The nanobody covered a patch of strands and surrounding loops on a bacterial DUF1349 domain-containing protein, a surface mixing aromatic, small and charged residues. All structures and outcomes here came from computational prediction, and none was confirmed by experiment.

Target sequence: MNNKPPIVQNTFAKGPEGWCAYDYHASLIGPTRNIFILTTWQSEGGPQNAGYVWADNARWSADTPEQPLSILPLLFYLSWANQDPIDLRDAQVSVYLRGDDLRLDAARCLFWVHGAGGRWHLASQPLPISDGAWSADPLRFTLANDEALWHHSWPRDDQHPSSLNDILTRTISYGFSFVGFSSEVTGRLSMSQFEIESAAP

Starting nanobody: QVQLQESGGGLVQAGGSLRLSCAASGFTVSNYFIGWYRQAPGKEREFVAWITTRGRTDYADSVKGRFTISRDNAKNTVYLQMNSLKPEDTAVYYCARIDFRGPWSRIYWGQGTQVTVSS

A model of the two together, with the target as the first chain:
Amino acid sequence: MNNKPPIVQNTFAKGPEGWCAYDYHASLIGPTRNIFILTTWQSEGGPQNAGYVWADNARWSADTPEQPLSILPLLFYLSWANQDPIDLRDAQVSVYLRGDDLRLDAARCLFWVHGAGGRWHLASQPLPISDGAWSADPLRFTLANDEALWHHSWPRDDQHPSSLNDILTRTISYGFSFVGFSSEVTGRLSMSQFEIESAAP
Amino acid sequence: QVQLQESGGGLVQAGGSLRLSCAASGFTVSNYFIGWYRQAPGKEREFVAWITTRGRTDYADSVKGRFTISRDNAKNTVYLQMNSLKPEDTAVYYCARIDFRGPWSRIYWGQGTQVTVSS
Repeated sequence: MNNKPPIVQNTFAKGPEGWCAYDYHASLIGPTRNIFILTTWQSEGGPQNAGYVWADNARWSADTPEQPLSILPLLFYLSWANQDPIDLRDAQVSVYLRGDDLRLDAARCLFWVHGAGGRWHLASQPLPISDGAWSADPLRFTLANDEALWHHSWPRDDQHPSSLNDILTRTISYGFSFVGFSSEVTGRLSMSQFEIESAAP
Repeated sequence: QVQLQESGGGLVQAGGSLRLSCAASGFTVSNYFIGWYRQAPGKEREFVAWITTRGRTDYADSVKGRFTISRDNAKNTVYLQMNSLKPEDTAVYYCARIDFRGPWSRIYWGQGTQVTVSS
């Protein structure tokens, strides 16, 4: 039985809490080479009338010139909140995801974690996105420390990537991705009540 | 160009101490995460310690309390103080610069320095 408080909690009660979309194209031409575009915050209208955030295709593009190409519509860096890397091995994520006119075609929405030497996407757990309305219950999934359940997406071709265990043990960033798209991904992705709970004892 | 030069490795008896140095050139060490990794014969390279841009440190469980990472910004150098050494600490130790750029990272490795702990 898990009675622990969450180790990450984004209620969106007072703002977007640092969540951004990644615009790779703007990152190539911008002064910093990494353009993170803050999500739009709504103080109400989420599940149970909670706050929520959203991004749309005006804000995102593919994440690298190397393959595979990913769209990163929502992400967060712990350093943006002055937080040290955290241990996410076997942690439980809870979140509401909603799409409005969201056209994924063949793409799937995956959670990912990022740290020194790698980014791993939880390929075994494609996330359903509620269409045009919030679901009654949040999505829940486990960041199982088992490489067979994940796909390493970067670095791809020139390095010995850090193991999933190393990345999960010292995670610096996480978020959602669209992968496997055959055309543009258009529309809006909304998120509310994001939580991460440590592994049950 | 980015260069990391490790030094200070050698042979030491169990229970002894050793201090590794990583002299950096081509960049400022305080602007990046700098880490130490090690690779024992027949094993995968594993994390040992790192120091963040803000000066916070983290360690692998197997070395916590025995190893200390530190940074000297004036010398552009990072150190690993290794105390209470065990034969299990025998490995090639690598200094690493970790470059977090957008949703990806790149690790720049030094050449490595051998540490051998005899029983």

Each design was compared with the reference, meaning the best nanobody up to that point. Mutations always refer to the nanobody.

Design 1 was Phe33Tyr + Arg54Gln. In CDR1, Phe33 had grazed target Pro85, while Arg54 in CDR2 had hydrogen-bonded to target Asn82. Predicted binding improved, and this became the reference. Neither new side chain held a steady contact, although the framework gained hydrogen bonds to target His160 and Asp166. The binder may have settled differently, but neither mutation could be credited alone.

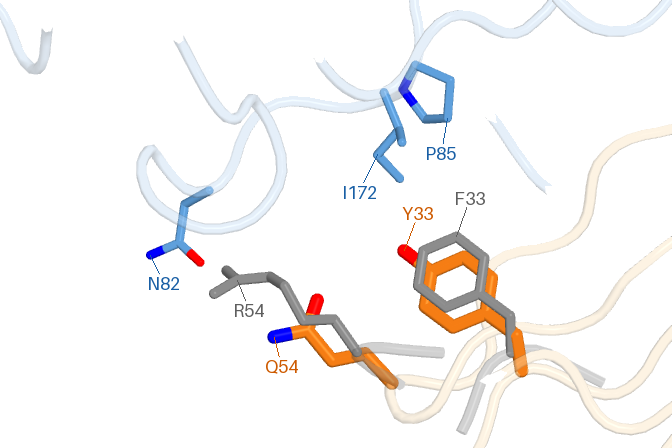
Phe33Tyr + Arg54Gln near target Asn82, Pro85 and Ile172, with old side chains gray, new ones orange and target residues blue. Each close-up shows one of several predicted models, with close polar atoms joined by dashes; the text counts only contacts that most of the models share.

Design 2, Ser105Arg + Ile107Leu, changed CDR3. Ser105 had hydrogen-bonded to target His114, Gly115 and Gly117, and Ile107 had rested against that same Gly117. The pair was predicted to weaken binding greatly, and no reliable binding mode emerged. Arginine may have been too large to sit so near the target backbone.

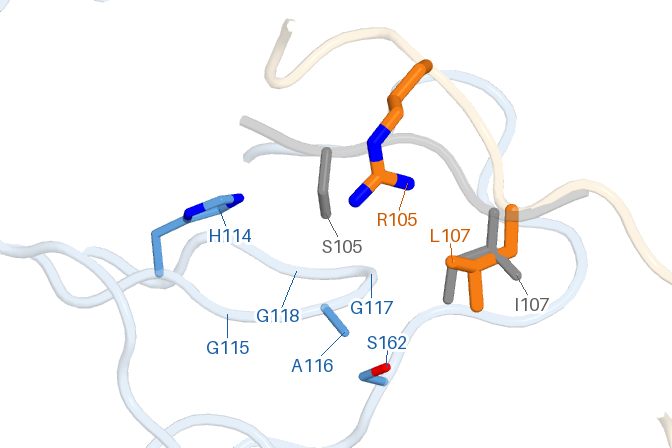
Ser105Arg + Ile107Leu overlaid on the earlier pose, beside target His114, Gly115 and Gly117.

Design 3, Pro103Trp, replaced a CDR3 proline nestled against target Tyr22, Phe36, Leu72 and Trp112. It was expected to reduce affinity sharply. Tryptophan reached additional target residues, including Tyr24 and Trp154, but left Phe36 and Trp112, suggesting that the bulky ring fitted this pocket poorly.

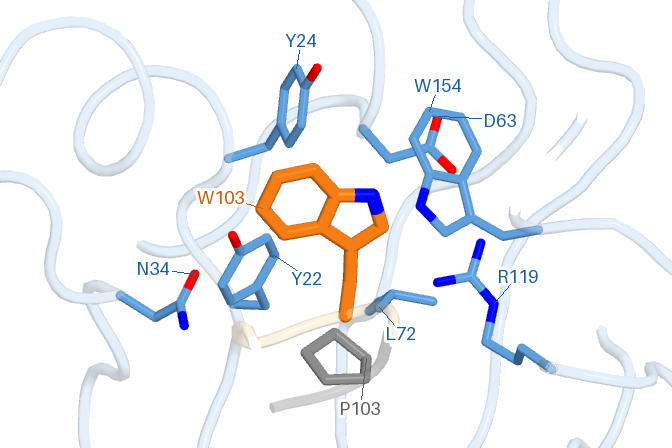
Pro103Trp among target Tyr22, Tyr24, Leu72 and Trp154.

In design 4, Trp50Leu removed a CDR2 ring that had lain against target Pro85, Ala116 and Arg170. The variant was predicted to bind far worse and could not be placed with confidence. Leucine probably could not span the surface covered by the broad indole.

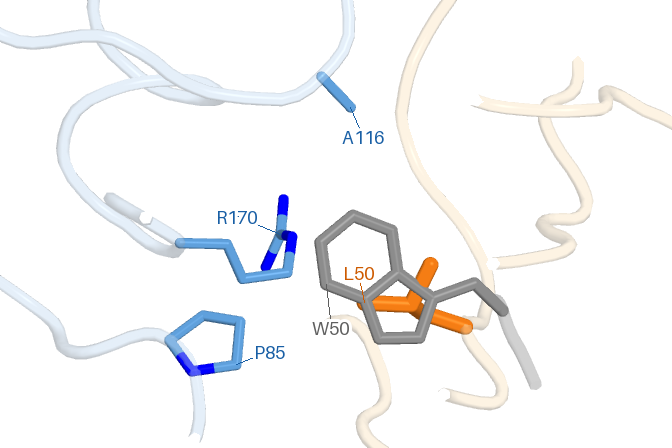
Trp50Leu beside target Pro85, Ala116 and Arg170.

Design 5 was Trp104Pro. This CDR3 tryptophan had touched target Trp154 and made a backbone hydrogen bond to target His114. Predicted binding fell steeply, leaving the pose uncertain. Proline lacks both an aromatic ring and a backbone NH, so both interactions may have suffered.

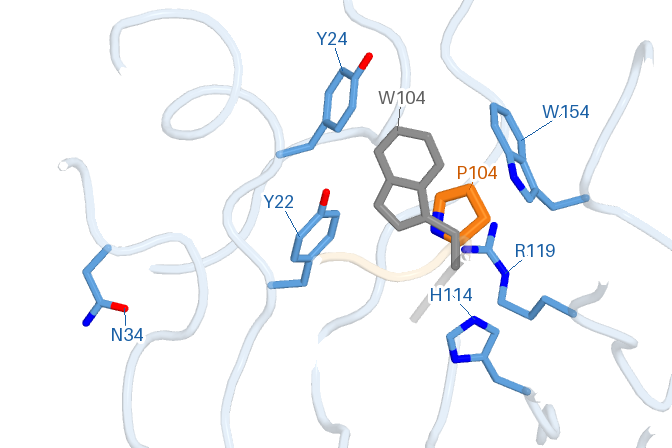
Trp104Pro with target His114, Arg119 and Trp154.

Design 6, Arg101Phe, altered a CDR3 residue that had only brushed target Thr32 and Asn34. It was expected to enhance affinity and was carried forward. Phenylalanine made equally light contact, but binder Asp58 gained a salt bridge to target Arg170, and binder Trp104 reached target Tyr22 and Asp63. The benefit may therefore have been indirect.

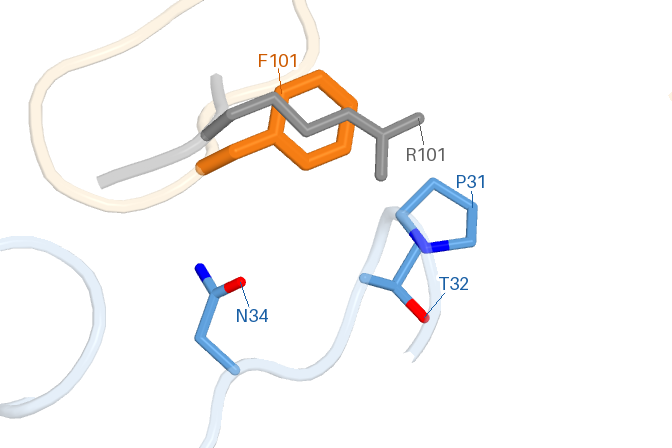
Arg101Phe near target Pro31, Thr32 and Asn34.

Design 7 combined Gln54Arg + Pro103Ile. In the reference, Gln54 had hydrogen-bonded to target Asn82, and Pro103 had sat against target Tyr22, Leu72 and Trp112. The combination was predicted to strengthen binding, and both mutations were kept. The restored arginine formed a salt bridge with target Asp84. Isoleucine retained the pocket contacts and added a backbone hydrogen bond to target His114, plausibly through the NH that proline lacks. Either mutation could have supplied the gain.

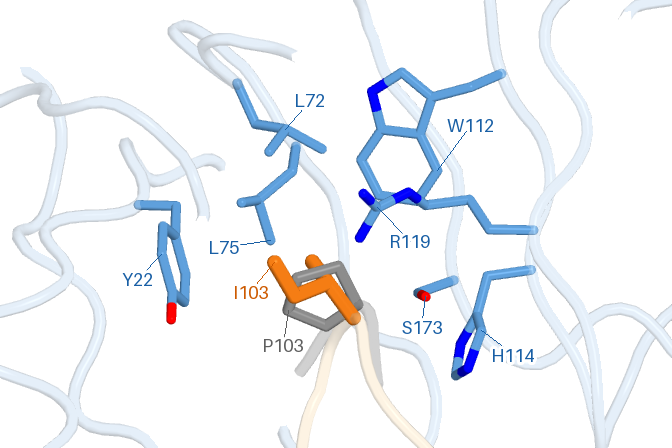
Pro103Ile among target Tyr22, Leu72, Trp112 and His114.

Design 8, Tyr33Phe, took the hydroxyl off a ring that by then leaned on target Pro85. Predicted binding was essentially unchanged, so the reference kept tyrosine. Phenylalanine contacted target Pro85 and Ile172, and the hydroxyl appeared to matter little.

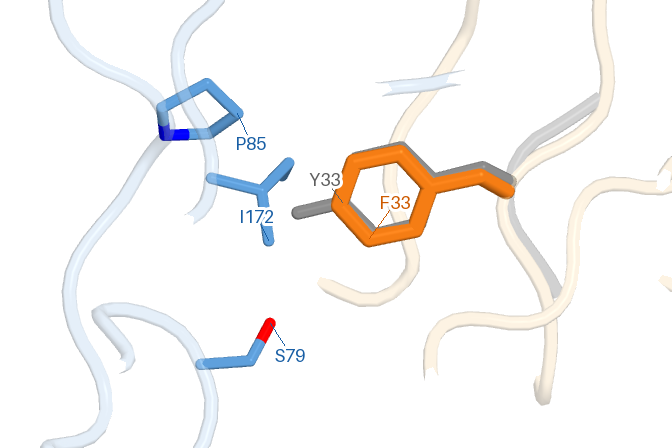
Tyr33Phe beside target Ser79, Pro85 and Ile172.

Design 9 was Phe101Leu + Ser105Ile. Phe101 had contacted target Thr32 and Asn34, while Ser105 had hydrogen-bonded to the backbone of target Gly115 and Gly117. This variant was predicted to bind much worse, with no dependable pose. Losing the serine hydroxyl was a plausible cause, though the two effects were not separated.

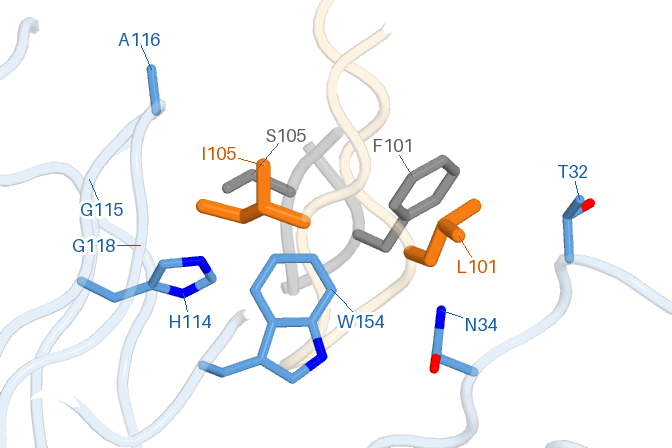
Phe101Leu + Ser105Ile near target Thr32, Asn34, His114 and Gly115.

In design 10, Gly102Pro replaced a CDR3 glycine whose backbone had hydrogen-bonded to target His114 and Ser173. Predicted binding improved, making this the reference. Proline kept the Ser173 bond and settled against target Tyr77 and Trp80. That added packing, perhaps with a stiffer loop, seemed to outweigh the hydrogen bonds lost nearby.

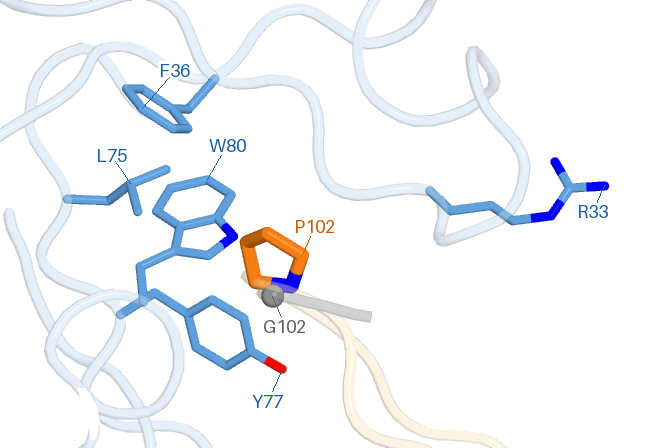
Gly102Pro with target Leu75, Tyr77 and Trp80.

Design 11, Ser105Leu, changed only the serine, which still hydrogen-bonded to the backbone of target Gly117. It was expected to reduce affinity severely, and no convincing complex resulted. This single mutation supported the idea that the site suited a small hydrogen-bonding side chain.

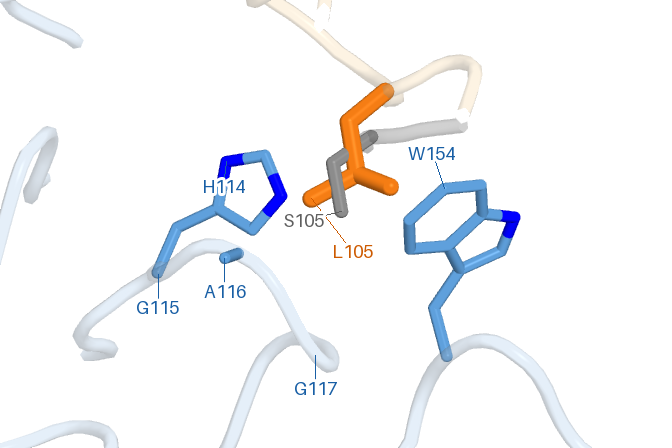
Ser105Leu beside target His114, Gly115 and Gly117.

Design 12 paired Ser105Phe + Ile107Phe. Serine had held its bond to target Gly117, and Ile107 had skimmed target Ala116 and Gly117. Predicted binding was reduced. Both rings found contacts, with Phe105 reaching target Pro155, Arg156 and Asp157. This packing may have partly offset the lost hydrogen bond, since the drop was milder than with the other serine replacements.

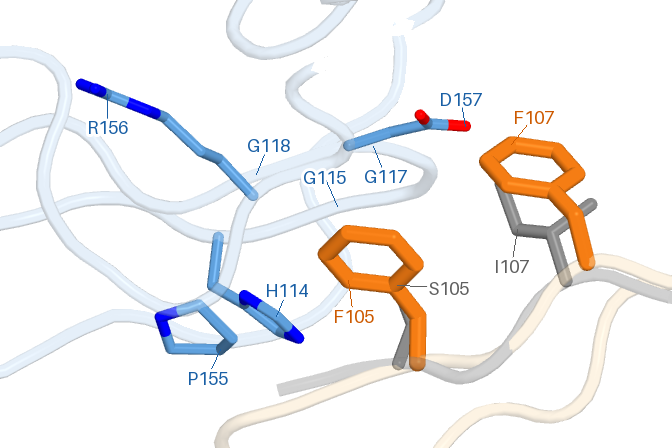
Ser105Phe + Ile107Phe near target Gly117, Pro155, Arg156 and Asp157.

Design 13, Ile103Lys, changed a side chain surrounded by target Tyr22, Asp63, Leu72, Trp112 and Arg119. It was predicted to weaken binding drastically, and its placement was unresolved. Burying a charge in this largely hydrophobic pocket was probably costly, even with Asp63 nearby.

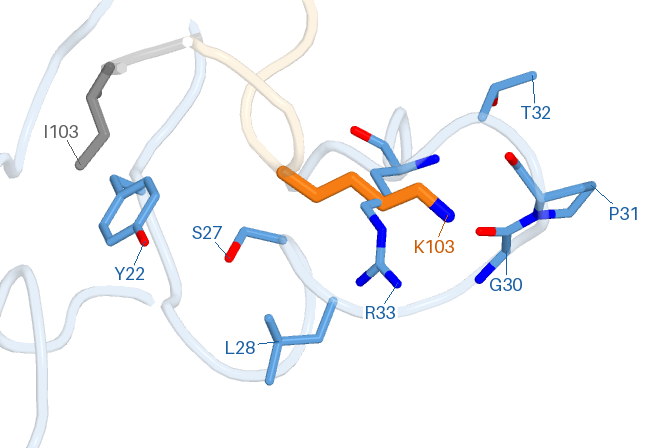
Ile103Lys overlaid on the earlier pose, near target Tyr22, Ser27 and Leu28.

Design 14, Ile103Pro, returned proline to the same pocket, where isoleucine had also made a backbone bond to target Arg119. It was predicted to bind worse. Proline kept most contacts and even gained a backbone bond to target His114, so that bond did not require an NH here. However, it lost target Asp63, and binder Phe100 and Pro102 lost backbone bonds to target Tyr77 and Ser173, respectively. Consecutive prolines may have constrained the loop awkwardly.

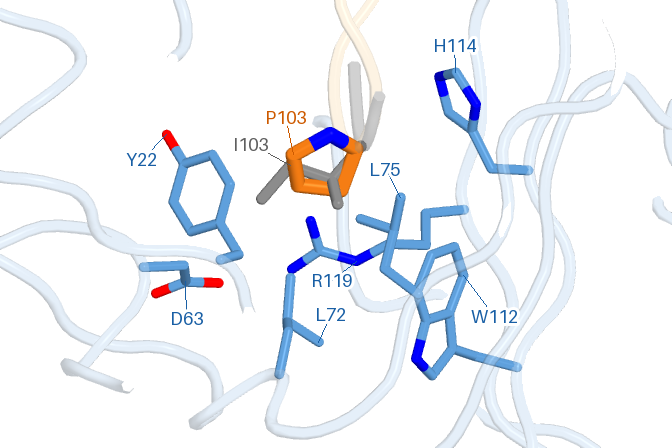
Ile103Pro among target Tyr22, Asp63, Leu72 and Trp112.

Design 15 was Ile98Leu + Ile103Arg. In CDR3, Ile98 had touched target Ala116, while Ile103 had occupied the pocket at target Tyr22 and Trp112. Predicted binding was greatly reduced, with no trustworthy pose. As with lysine, a charge in the pocket was a likely cause, although Ile98Leu could have contributed.

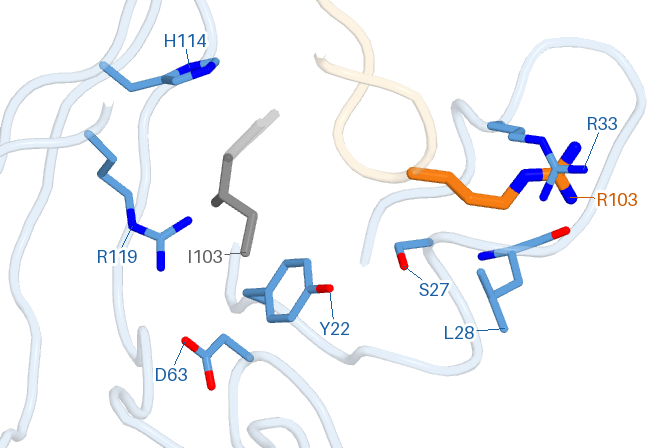
Ile103Arg overlaid on the earlier pose, near target Tyr22, Asp63 and Arg119.

The best overall was design 10, which was predicted to bind far better than the start and had a confidently modelled interface. Its net mutations were Phe33Tyr + Arg101Phe + Gly102Pro + Pro103Ile.

Final nanobody: QVQLQESGGGLVQAGGSLRLSCAASGFTVSNYYIGWYRQAPGKEREFVAWITTRGRTDYADSVKGRFTISRDNAKNTVYLQMNSLKPEDTAVYYCARIDFFPIWSRIYWGQGTQVTVSS

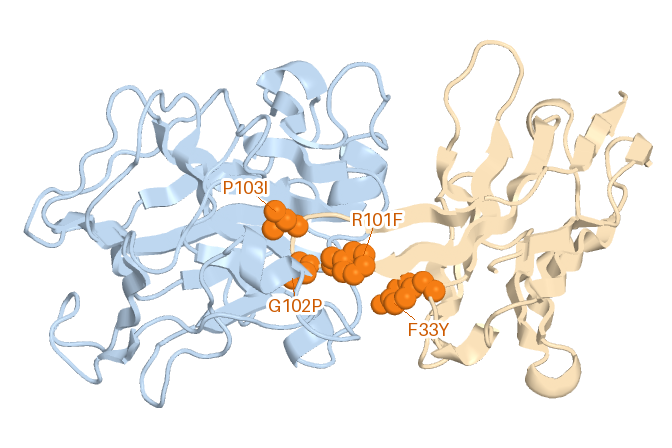
The final complex, with the target pale blue, the binder pale orange and side chains differing from the start as orange spheres.

Against this target, the predictions favored a hydrophobic CDR3 anchored by backbone hydrogen bonds. That meant phenylalanines at binder positions 100 and 101, proline at 102 against target Tyr77 and Trp80, a medium aliphatic residue at 103 against target Tyr22, Leu72 and Trp112, tryptophan at 104, and a small, polar serine at 105. In CDR2 they favored the broad ring of Trp50, while binder Arg56 and Asp58, never mutated, paired with target Asp84 and Arg170. Binder position 33 accepted tyrosine or phenylalanine. The predictions argued against positive charge or tryptophan at 103, prolines at both 102 and 103, proline at 104, leucine at 50, and bulky replacements at 105.